# Carrier domain-containing protein from Alphaproteobacteria: single and combined swaps in a minibinder

Target, Carrier domain-containing protein: MLPVEPVENNNNMIDTIRRLLAQNGKLHAPIEKISNSADLYDAGLTPFAAIRVMLALEEAFDVEFPPEMLRRQSFSSIDAISACLAQATPIAKLRRAA

Starting design, an 81-residue minibinder: SYFLRMLIYMIKGGKDFKEDIKKEKLSEKERKEVKELFDKFEKKVNEALKLYEKGELSKEEMKKYEKELFDSQDKLDKFLQ

Predicted structure:
């Protein structure tokens, strides 16, 4: 069951993003040493690792990223990922339309 | 579905890989190896997409494609610094 206010989940969102990056991003440094604004590609993220992270994010947050968000810069930092997740479409809305 | 979205993302990742690999200083042998691996990867993605759109992939076949494609990506990523 989802929490009642989105603002209370901001730290949980960032923690989840960090965990998925650590698990899938193949980064050169521990995720704890990478700031929210740091360039993830400079930290070792490859294009293929980025798509693994994108898929993991969609699964974890039950969303689909719109095609315009499948740009390199959308996943260039934890802050960028957070912004993309805020605009992503919940899967529940997609299935209800059917 | 997850499988279709995975293939779409792999196409996008492949395009980005092609741009990033151009910037790498590769030996002639490494350049040939990367090209062979990437062409094989791309062919397999397109094959899987075609079969999926026709409804001709079993769940077992989808899992086999998934493993092989991610393994190919791991090999390709080793050529990027």
């Amino acid at each position: 069951m989802l929490p009642v206010e989105p603002v209370e989940n901001n730290n949980n969102m960032i923690d989840t993003i960090r965990r998925l990056l650590a698990q899938n991003g193949k980064l050169h440094a521990p995720i704890e040493k990478i700031s929210n604004s740091a360039d993830l590609y400079d930290a070792g993220l490859t294009p293929f690792a980025a798509i693994r992270v994108m898929l993991a994010l969609e699964e974890a947050f039950d969303v689909e990223f719109p095609p315009e968000m499948l740009r390199r810069q959308s996943f260039s930092s934890i802050d960028a990922i957070s912004a993309c997740l805020a605009q992503a479409t919940p899967i529940a809305k997609l299935r209800r339309a059917a | 579905s997850y499988f279709l979205r995975m293939l779409i993302y792999m196409i996008k990742g492949g395009k980005d890989f092609k741009e990033d690999i151009k910037k790498e200083k590769l030996s002639e042998k490494e350049r040939k190896e990367v090209k062979e691996l990437f062409d094989k990867f791309e062919k397999k993605v397109n094959e899987a997409l075609k079969l999926y759109e026709k409804g001709e992939l079993s769940k077992e076949e989808m899992k086999k494609y998934e493993k092989e494609l991610f393994d190919s990506q791991d090999k390709l990523d080793k050529f990027l610094q």

Every structure and every binding outcome reported here was computed, not measured.

## 1. D to V at position 16

The first design carried one swap in the starting binder, D to V at position 16 on helix 1. Versus that template, the variant was probably the weaker binder. D16 had rested against the target's P47, and V16 did the same. Nearby, the binder's L80 gained a contact with P47, while M10 lost its contact with the target's I51. These small shifts do not clearly explain the result. One possible reason is that a charged, water-loving side chain gave way to a greasy one that found no new partner. The starting design remained the template.

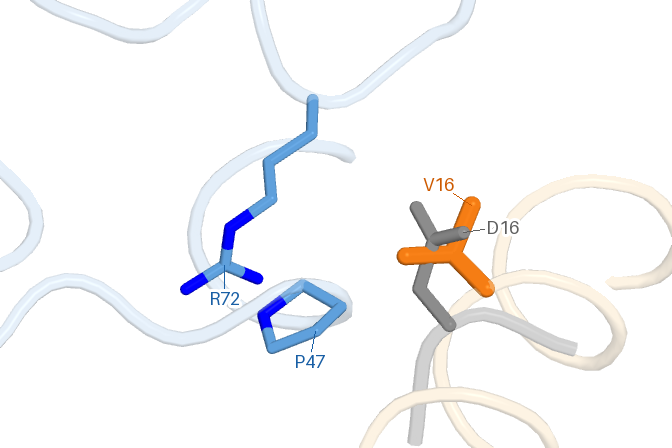
D to V at position 16, with the old side chain in gray, the new one in orange and target residues P47 and R72 in blue. In every panel, a dashed line is a polar contact in that particular model; only those that persist from model to model count as bonds in the text.

## 2. R to Y at position 5

The next design replaced R with Y at position 5, near the start of helix 1. The predicted consequence was strongly weakened binding. R5 had formed salt bridges with two target acids, E58 and E64, and its side chain had also hydrogen-bonded to the backbone of F65. Y5 kept only packing against E64. M10 again lost its contact with I51. The likely reason is charge: tyrosine is neutral and cannot form a salt bridge with either glutamate. The template was unchanged.

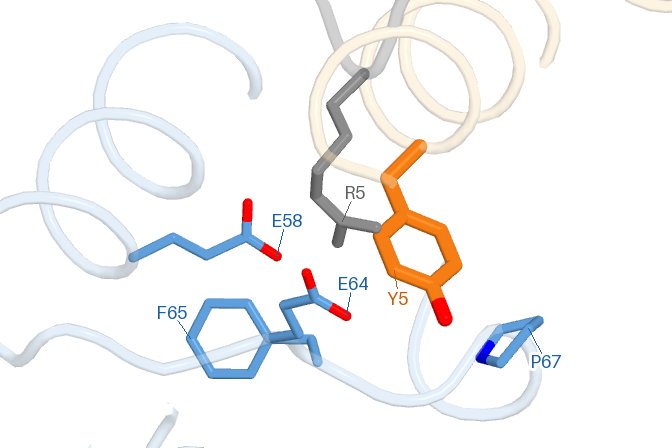
R to Y at position 5, shown with target residues E58, E64, F65 and P67.

## 3. F to L at position 17, D to T at position 20 and D to H at position 77

Three swaps were made together: F to L at position 17 and D to T at position 20, both on helix 1, and D to H at position 77 on helix 3. Binding of this design was predicted to be far worse than that of the template. In the template, F17 packed on the target's F48, D20 formed a salt bridge with R72, and D77 hydrogen-bonded to T46 while packing on T46 and F48. The variant could not be placed on the target with any confidence, so its new contacts cannot be read. The loss of two acids from a surface that offers K26, R52 and R72 may have contributed, but the three swaps were not separated. The starting design stayed in place.

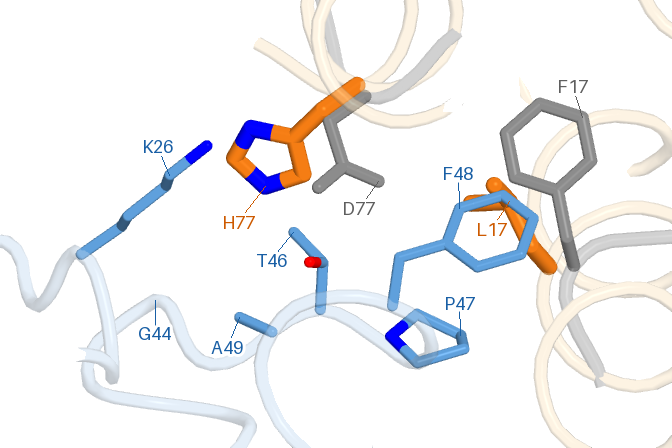
D to H at position 77 and F to L at position 17, with the variant laid onto the earlier design's pose, shown with target residues K26, G44, T46, P47, F48 and A49.

## 4. D to Y at position 20 and D to Y at position 77

This design turned two aspartates into tyrosines, D to Y at position 20 and D to Y at position 77. Through this pair of swaps, the binder's predicted affinity for the target fell by a large margin. The template's D20 had paired with R72, and its D77 had held T46 by a hydrogen bond and packed on T46 and F48. Once more the model settled on no reliable placement, so nothing can be said about what either tyrosine touched. Both swaps removed a negative charge and added bulk, and either change could have hurt. The design does not show which position mattered more. The template was kept.

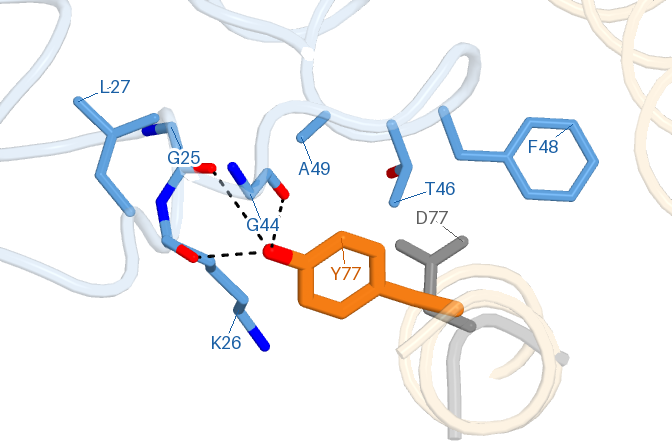
D to Y at position 77, shown with target residues G25, K26, L27, G44, T46, F48 and A49.

## 5. F to Y at position 70 and D to E at position 77

Two swaps on helix 3 were combined here, F to Y at position 70 and D to E at position 77. Together they seemed inconsequential for predicted binding. Y70 reproduced what F70 had done, packing on the target's R52 and hydrogen-bonding to it through the binder's backbone. E77 kept the hydrogen bond to T46 and the packing on F48, lost the packing on T46, and added a salt bridge with K26 and a side-chain hydrogen bond to the backbone of A49. The likely reason for the even result is that both swaps were conservative, with an aromatic ring kept at 70 and an acid at 77. The extra contacts of E77 brought no visible gain, and the starting design was retained.

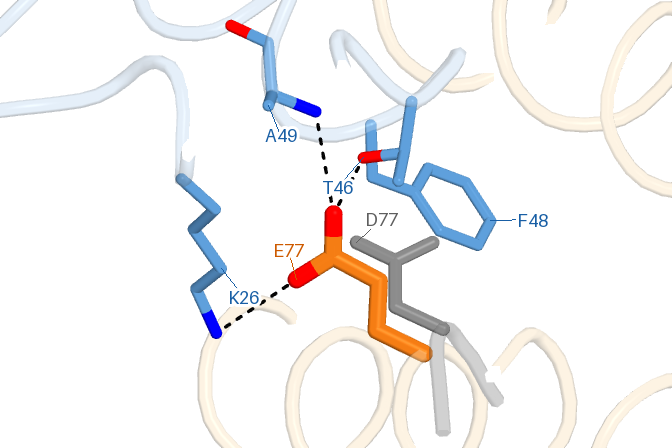
D to E at position 77, shown with target residues K26, T46, F48 and A49.

## 6. Y to F at position 9 and D to N at position 20

This design paired Y to F at position 9 with D to N at position 20, both on helix 1. Versus the template, it was probably the weaker binder. Y9 had been the most heavily engaged residue of the helix, packing on I51, M54, L55, E58 and L70 and hydrogen-bonding to E58. F9 kept all of that packing but, lacking the hydroxyl, lost the hydrogen bond. N20 gave up the salt bridge with R72 and leaned on P47 instead. Either the lost hydrogen bond or the lost negative charge could account for the decline, and the pair cannot tell them apart. The template did not change.

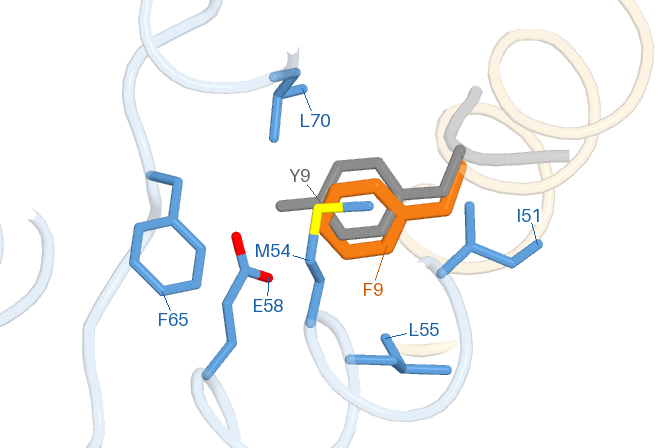
Y to F at position 9, shown with target residues I51, M54, L55, E58, F65 and L70.

## 7. Y to S at position 9, F to W at position 70 and D to N at position 77

Three swaps were combined: Y to S at position 9 on helix 1, with F to W at position 70 and D to N at position 77 on helix 3. The predicted consequence was severely weakened binding. S9 touched only I51, where Y9 had reached five target residues. W70 packed on I51, R52 and L55, a wider reach than F70 had, though the backbone hydrogen bond to R52 disappeared. N77 kept every contact D77 had made. M10 also lost I51. The contacts point to position 9, where a small polar serine probably left a greasy patch uncovered, but no variant isolated that swap. The starting design stood.

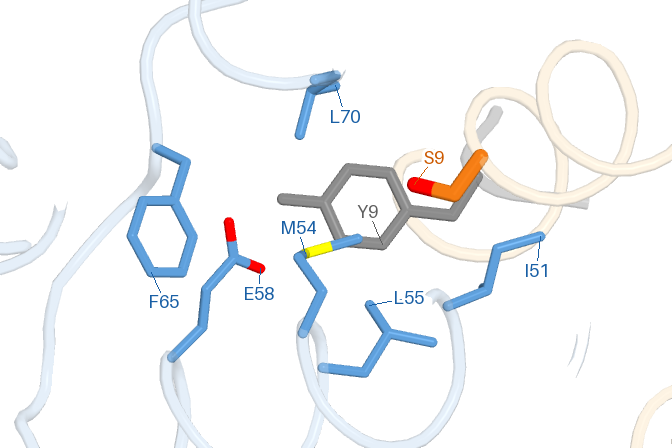
Y to S at position 9, shown with target residues I51, M54, L55, E58, F65 and L70.

## 8. D to E at position 20

A single swap followed, D to E at position 20 on helix 1. Binding of this design was predicted to be on par with that of the template. D20 had formed a salt bridge with the target's R72, whereas E20 packed on P47 and made no such pair. Losing this one contact therefore did not carry a visible penalty. A plausible reason is that glutamate kept the negative charge close to a basic part of the target. With no gain to carry forward, the template stayed the same.

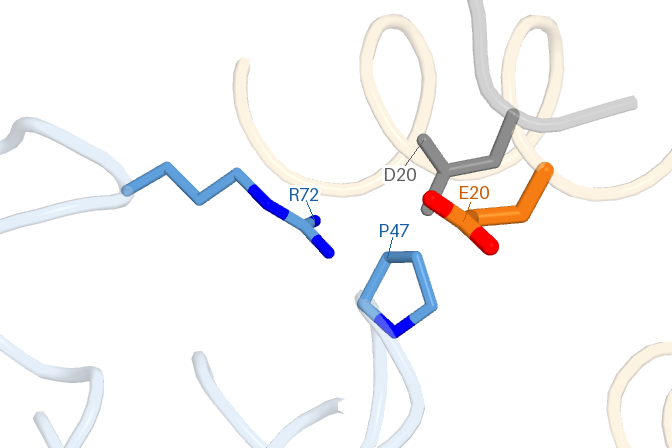
D to E at position 20, shown with target residues P47 and R72.

## 9. R to S at position 5

Position 5 was revisited with R to S. Through this swap the binder's predicted affinity for the target fell, though less drastically than with tyrosine at the same place. S5 made only marginal contact with E64. The salt bridges with E58 and E64 were gone, as was the side-chain hydrogen bond to the backbone of F65. Serine and tyrosine differ greatly in size, but both lack arginine's positive charge, which is the likeliest common cause of the two declines. R5 was kept, along with the rest of the starting design.

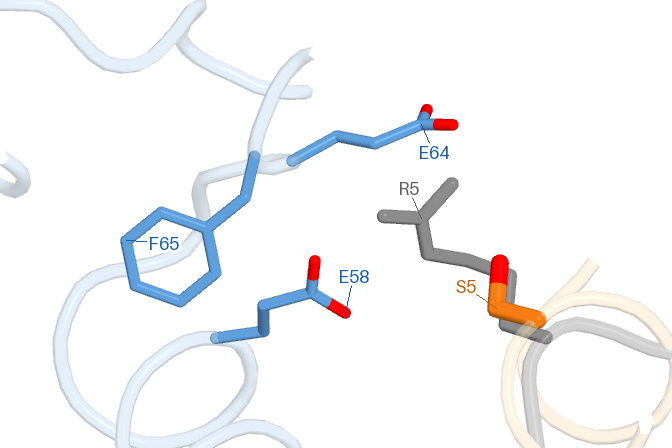
R to S at position 5, shown with target residues E58, E64 and F65.

## 10. G to A at position 13

This design changed G to A at position 13, in the middle of helix 1. The swap seemed favorable to predicted binding. G13, having no side chain, had come only marginally close to P47, F48 and I51 on the target. A13 packed on all three. The likely reason is that a single methyl group was enough to fill a shallow gap against this greasy surface. The swap was carried forward, and the binder with A13 became the new template.

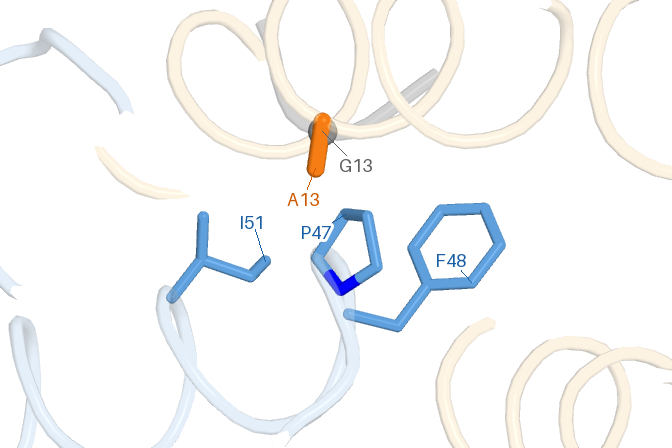
G to A at position 13, shown with target residues P47, F48 and I51.

## 11. Y to R at position 2, Y to F at position 9 and L to E at position 37

Three swaps were added to the A13 template: Y to R at position 2 and Y to F at position 9 on helix 1, and L to E at position 37 on helix 2. Versus that template, the new design was probably the stronger binder. R2 kept the packing on L55 that Y2 had made, and position 37 had no steady target contact before or after. F9 lost the hydrogen bond to E58 and its contacts with L55 and E58, but it kept I51, M54 and L70 and added A50, R71 and F75. Elsewhere, K12 gained a side-chain hydrogen bond to the backbone of P67, D16 gained packing on R72, and F70 gained packing on I51. A ring without a hydroxyl may suit these mostly greasy neighbors, but the gain belongs to the three swaps jointly. All three entered the template.

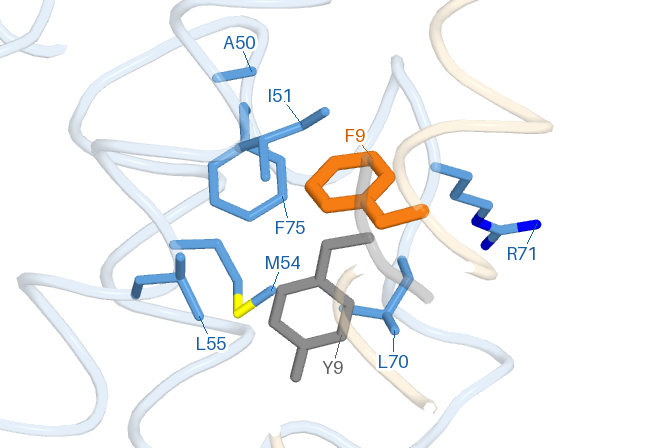
Y to F at position 9, shown with target residues A50, I51, M54, L55, L70, R71 and F75.

## 12. Q to N at position 73

The next design shortened Q to N at position 73 on helix 3. The predicted consequence was preserved binding. Q73 had packed on the target's F48, and N73 did likewise. Asparagine has the same amide group on a shorter stem, which probably explains why so little changed. The template was left as it was.

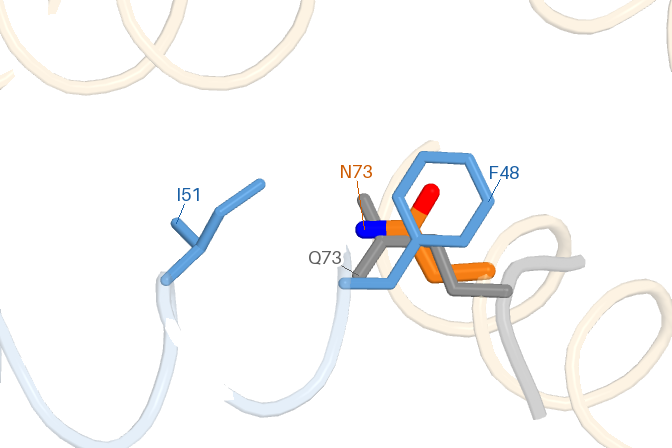
Q to N at position 73, shown with target residues F48 and I51.

## 13. F to I at position 38 and Q to L at position 73

Here F to I at position 38 on helix 2 was combined with Q to L at position 73 on helix 3. Binding of this design was predicted to be worse than that of the template. F38 had only grazed F48, and I38 made no steady contact with the target. L73 still packed on F48, as Q73 had. The contacts therefore offer little explanation, and the design does not say which swap was responsible. Replacing a polar amide with a greasy side chain at 73 is one possible cause. Neither swap was retained.

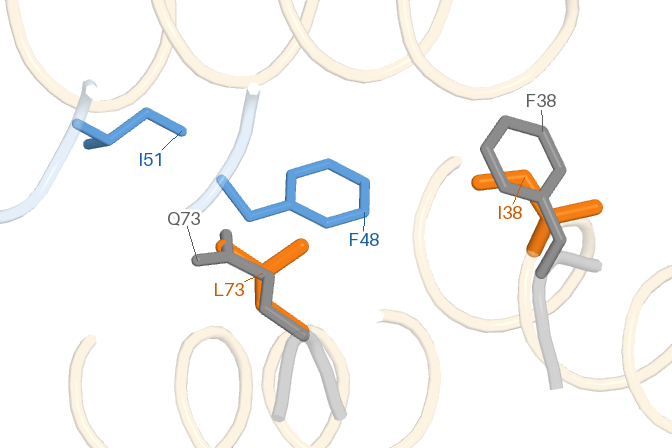
Q to L at position 73 and F to I at position 38, shown with target residues F48 and I51.

## 14. M to R at position 10 and F to A at position 41

This design joined M to R at position 10 on helix 1 with F to A at position 41 on helix 2. Through the pair, the binder's predicted affinity for the target rose. M10 had packed on I51, and R10 packed on both I51 and F48. F41 had packed on F48, while A41 made no steady target contact. R5 also gained packing on E58, and the binder's I8 gained packing on L70. Arginine's long carbon stem can lie against greasy residues while its charged end stays in water, which may have helped here, but the two swaps were not tested apart. Both were carried into the new template.

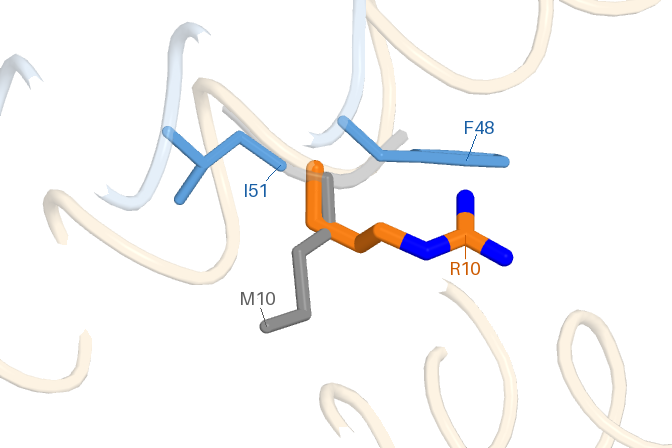
M to R at position 10, shown with target residues F48 and I51.

## 15. Q to N at position 73

Q to N at position 73 was tried again, now in the updated template. The swap once more seemed inconsequential for predicted binding. N73 packed on F48 just as Q73 had. The likely reason is unchanged, since the amide was kept, and R10 and A41 did not alter how the position behaved. Q73 stayed.

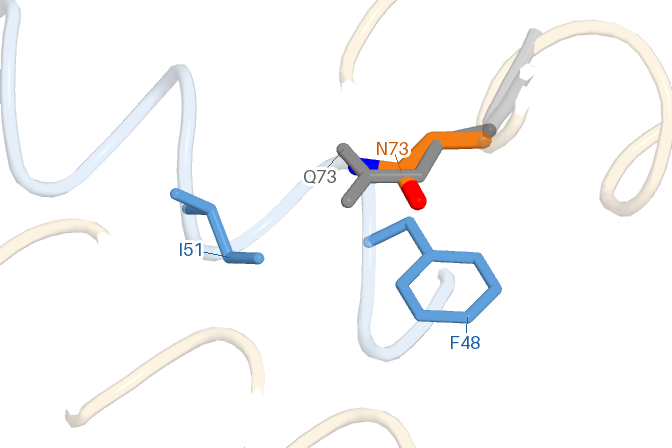
Q to N at position 73 in the updated template, shown with target residues F48 and I51.

## 16. D to S at position 16 and L to I at position 80

The last design combined D to S at position 16 on helix 1 with L to I at position 80 in the loop after helix 3. Versus the template, it was probably an equally good binder. D16 had packed on P47 and R72; S16 kept P47 but lost R72. I80 packed on T46 as L80 had. Serine is uncharged but still polar, and isoleucine is about as greasy as leucine, so the mildness of both swaps may explain the result. The template was not replaced.

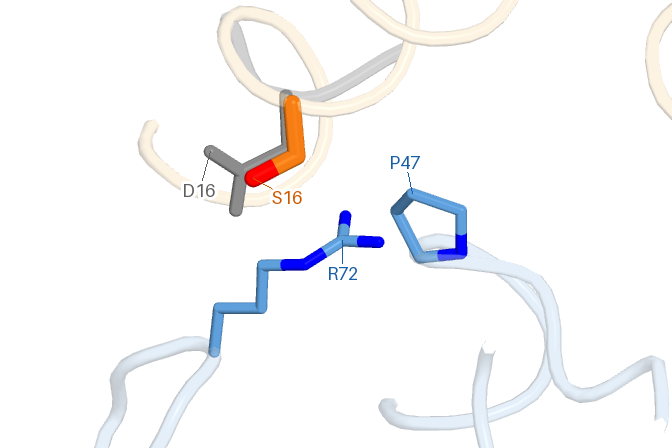
D to S at position 16, shown with target residues P47 and R72.

## The best design

The best design overall was the template reached with R10 and A41. It differed from the starting binder by R2, F9, R10, A13, E37 and A41, and was predicted to bind far better, with a confidently modelled interface.

Final design: SRFLRMLIFRIKAGKDFKEDIKKEKLSEKERKEVKEEFDKAEKKVNEALKLYEKGELSKEEMKKYEKELFDSQDKLDKFLQ

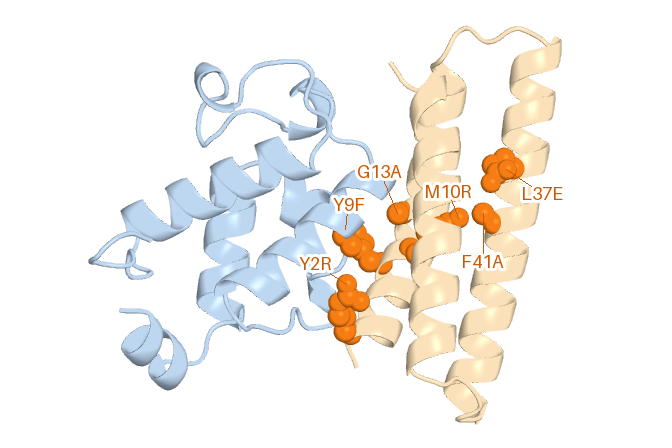
The whole final complex, with the target in pale blue, the binder in pale orange and the side chains that differ from the start as orange spheres.

## What this target wants from a binder

The predictions favor a binder whose helix 1 covers the target's greasy strip, with charged side chains at its edges. Position 9 sits over I51, M54 and L70 and favors a large aromatic ring. Phenylalanine served in the best design, although it had appeared in a weaker one alongside D20N; the design with serine there fared far worse, with two other swaps present. Position 13 favors alanine over glycine, the clearest single gain. Arginine at position 10 is compatible with F48 and I51, but its own share of the improvement is unknown.

Position 5 favors arginine, facing the target acids E58 and E64. Both neutral replacements, tested alone, were predicted to weaken binding.

Acids suit the side facing K26, R52 and R72. At position 20, aspartate and glutamate performed alike, while designs with threonine, tyrosine or asparagine fared worse, always alongside other swaps. At position 77, aspartate is a sound choice and glutamate was tolerated; histidine and tyrosine appeared only in designs that lost a confident placement. D74, modelled in salt bridges with K26 and R52, was never varied.

Position 16 accepted serine in a paired test but not valine, and position 73 accepted asparagine, while leucine there came with a decline. The predictions thus favor avoiding greasy side chains at these two polar positions, removing the charge at position 5, and stripping acids from positions 20 and 77 together.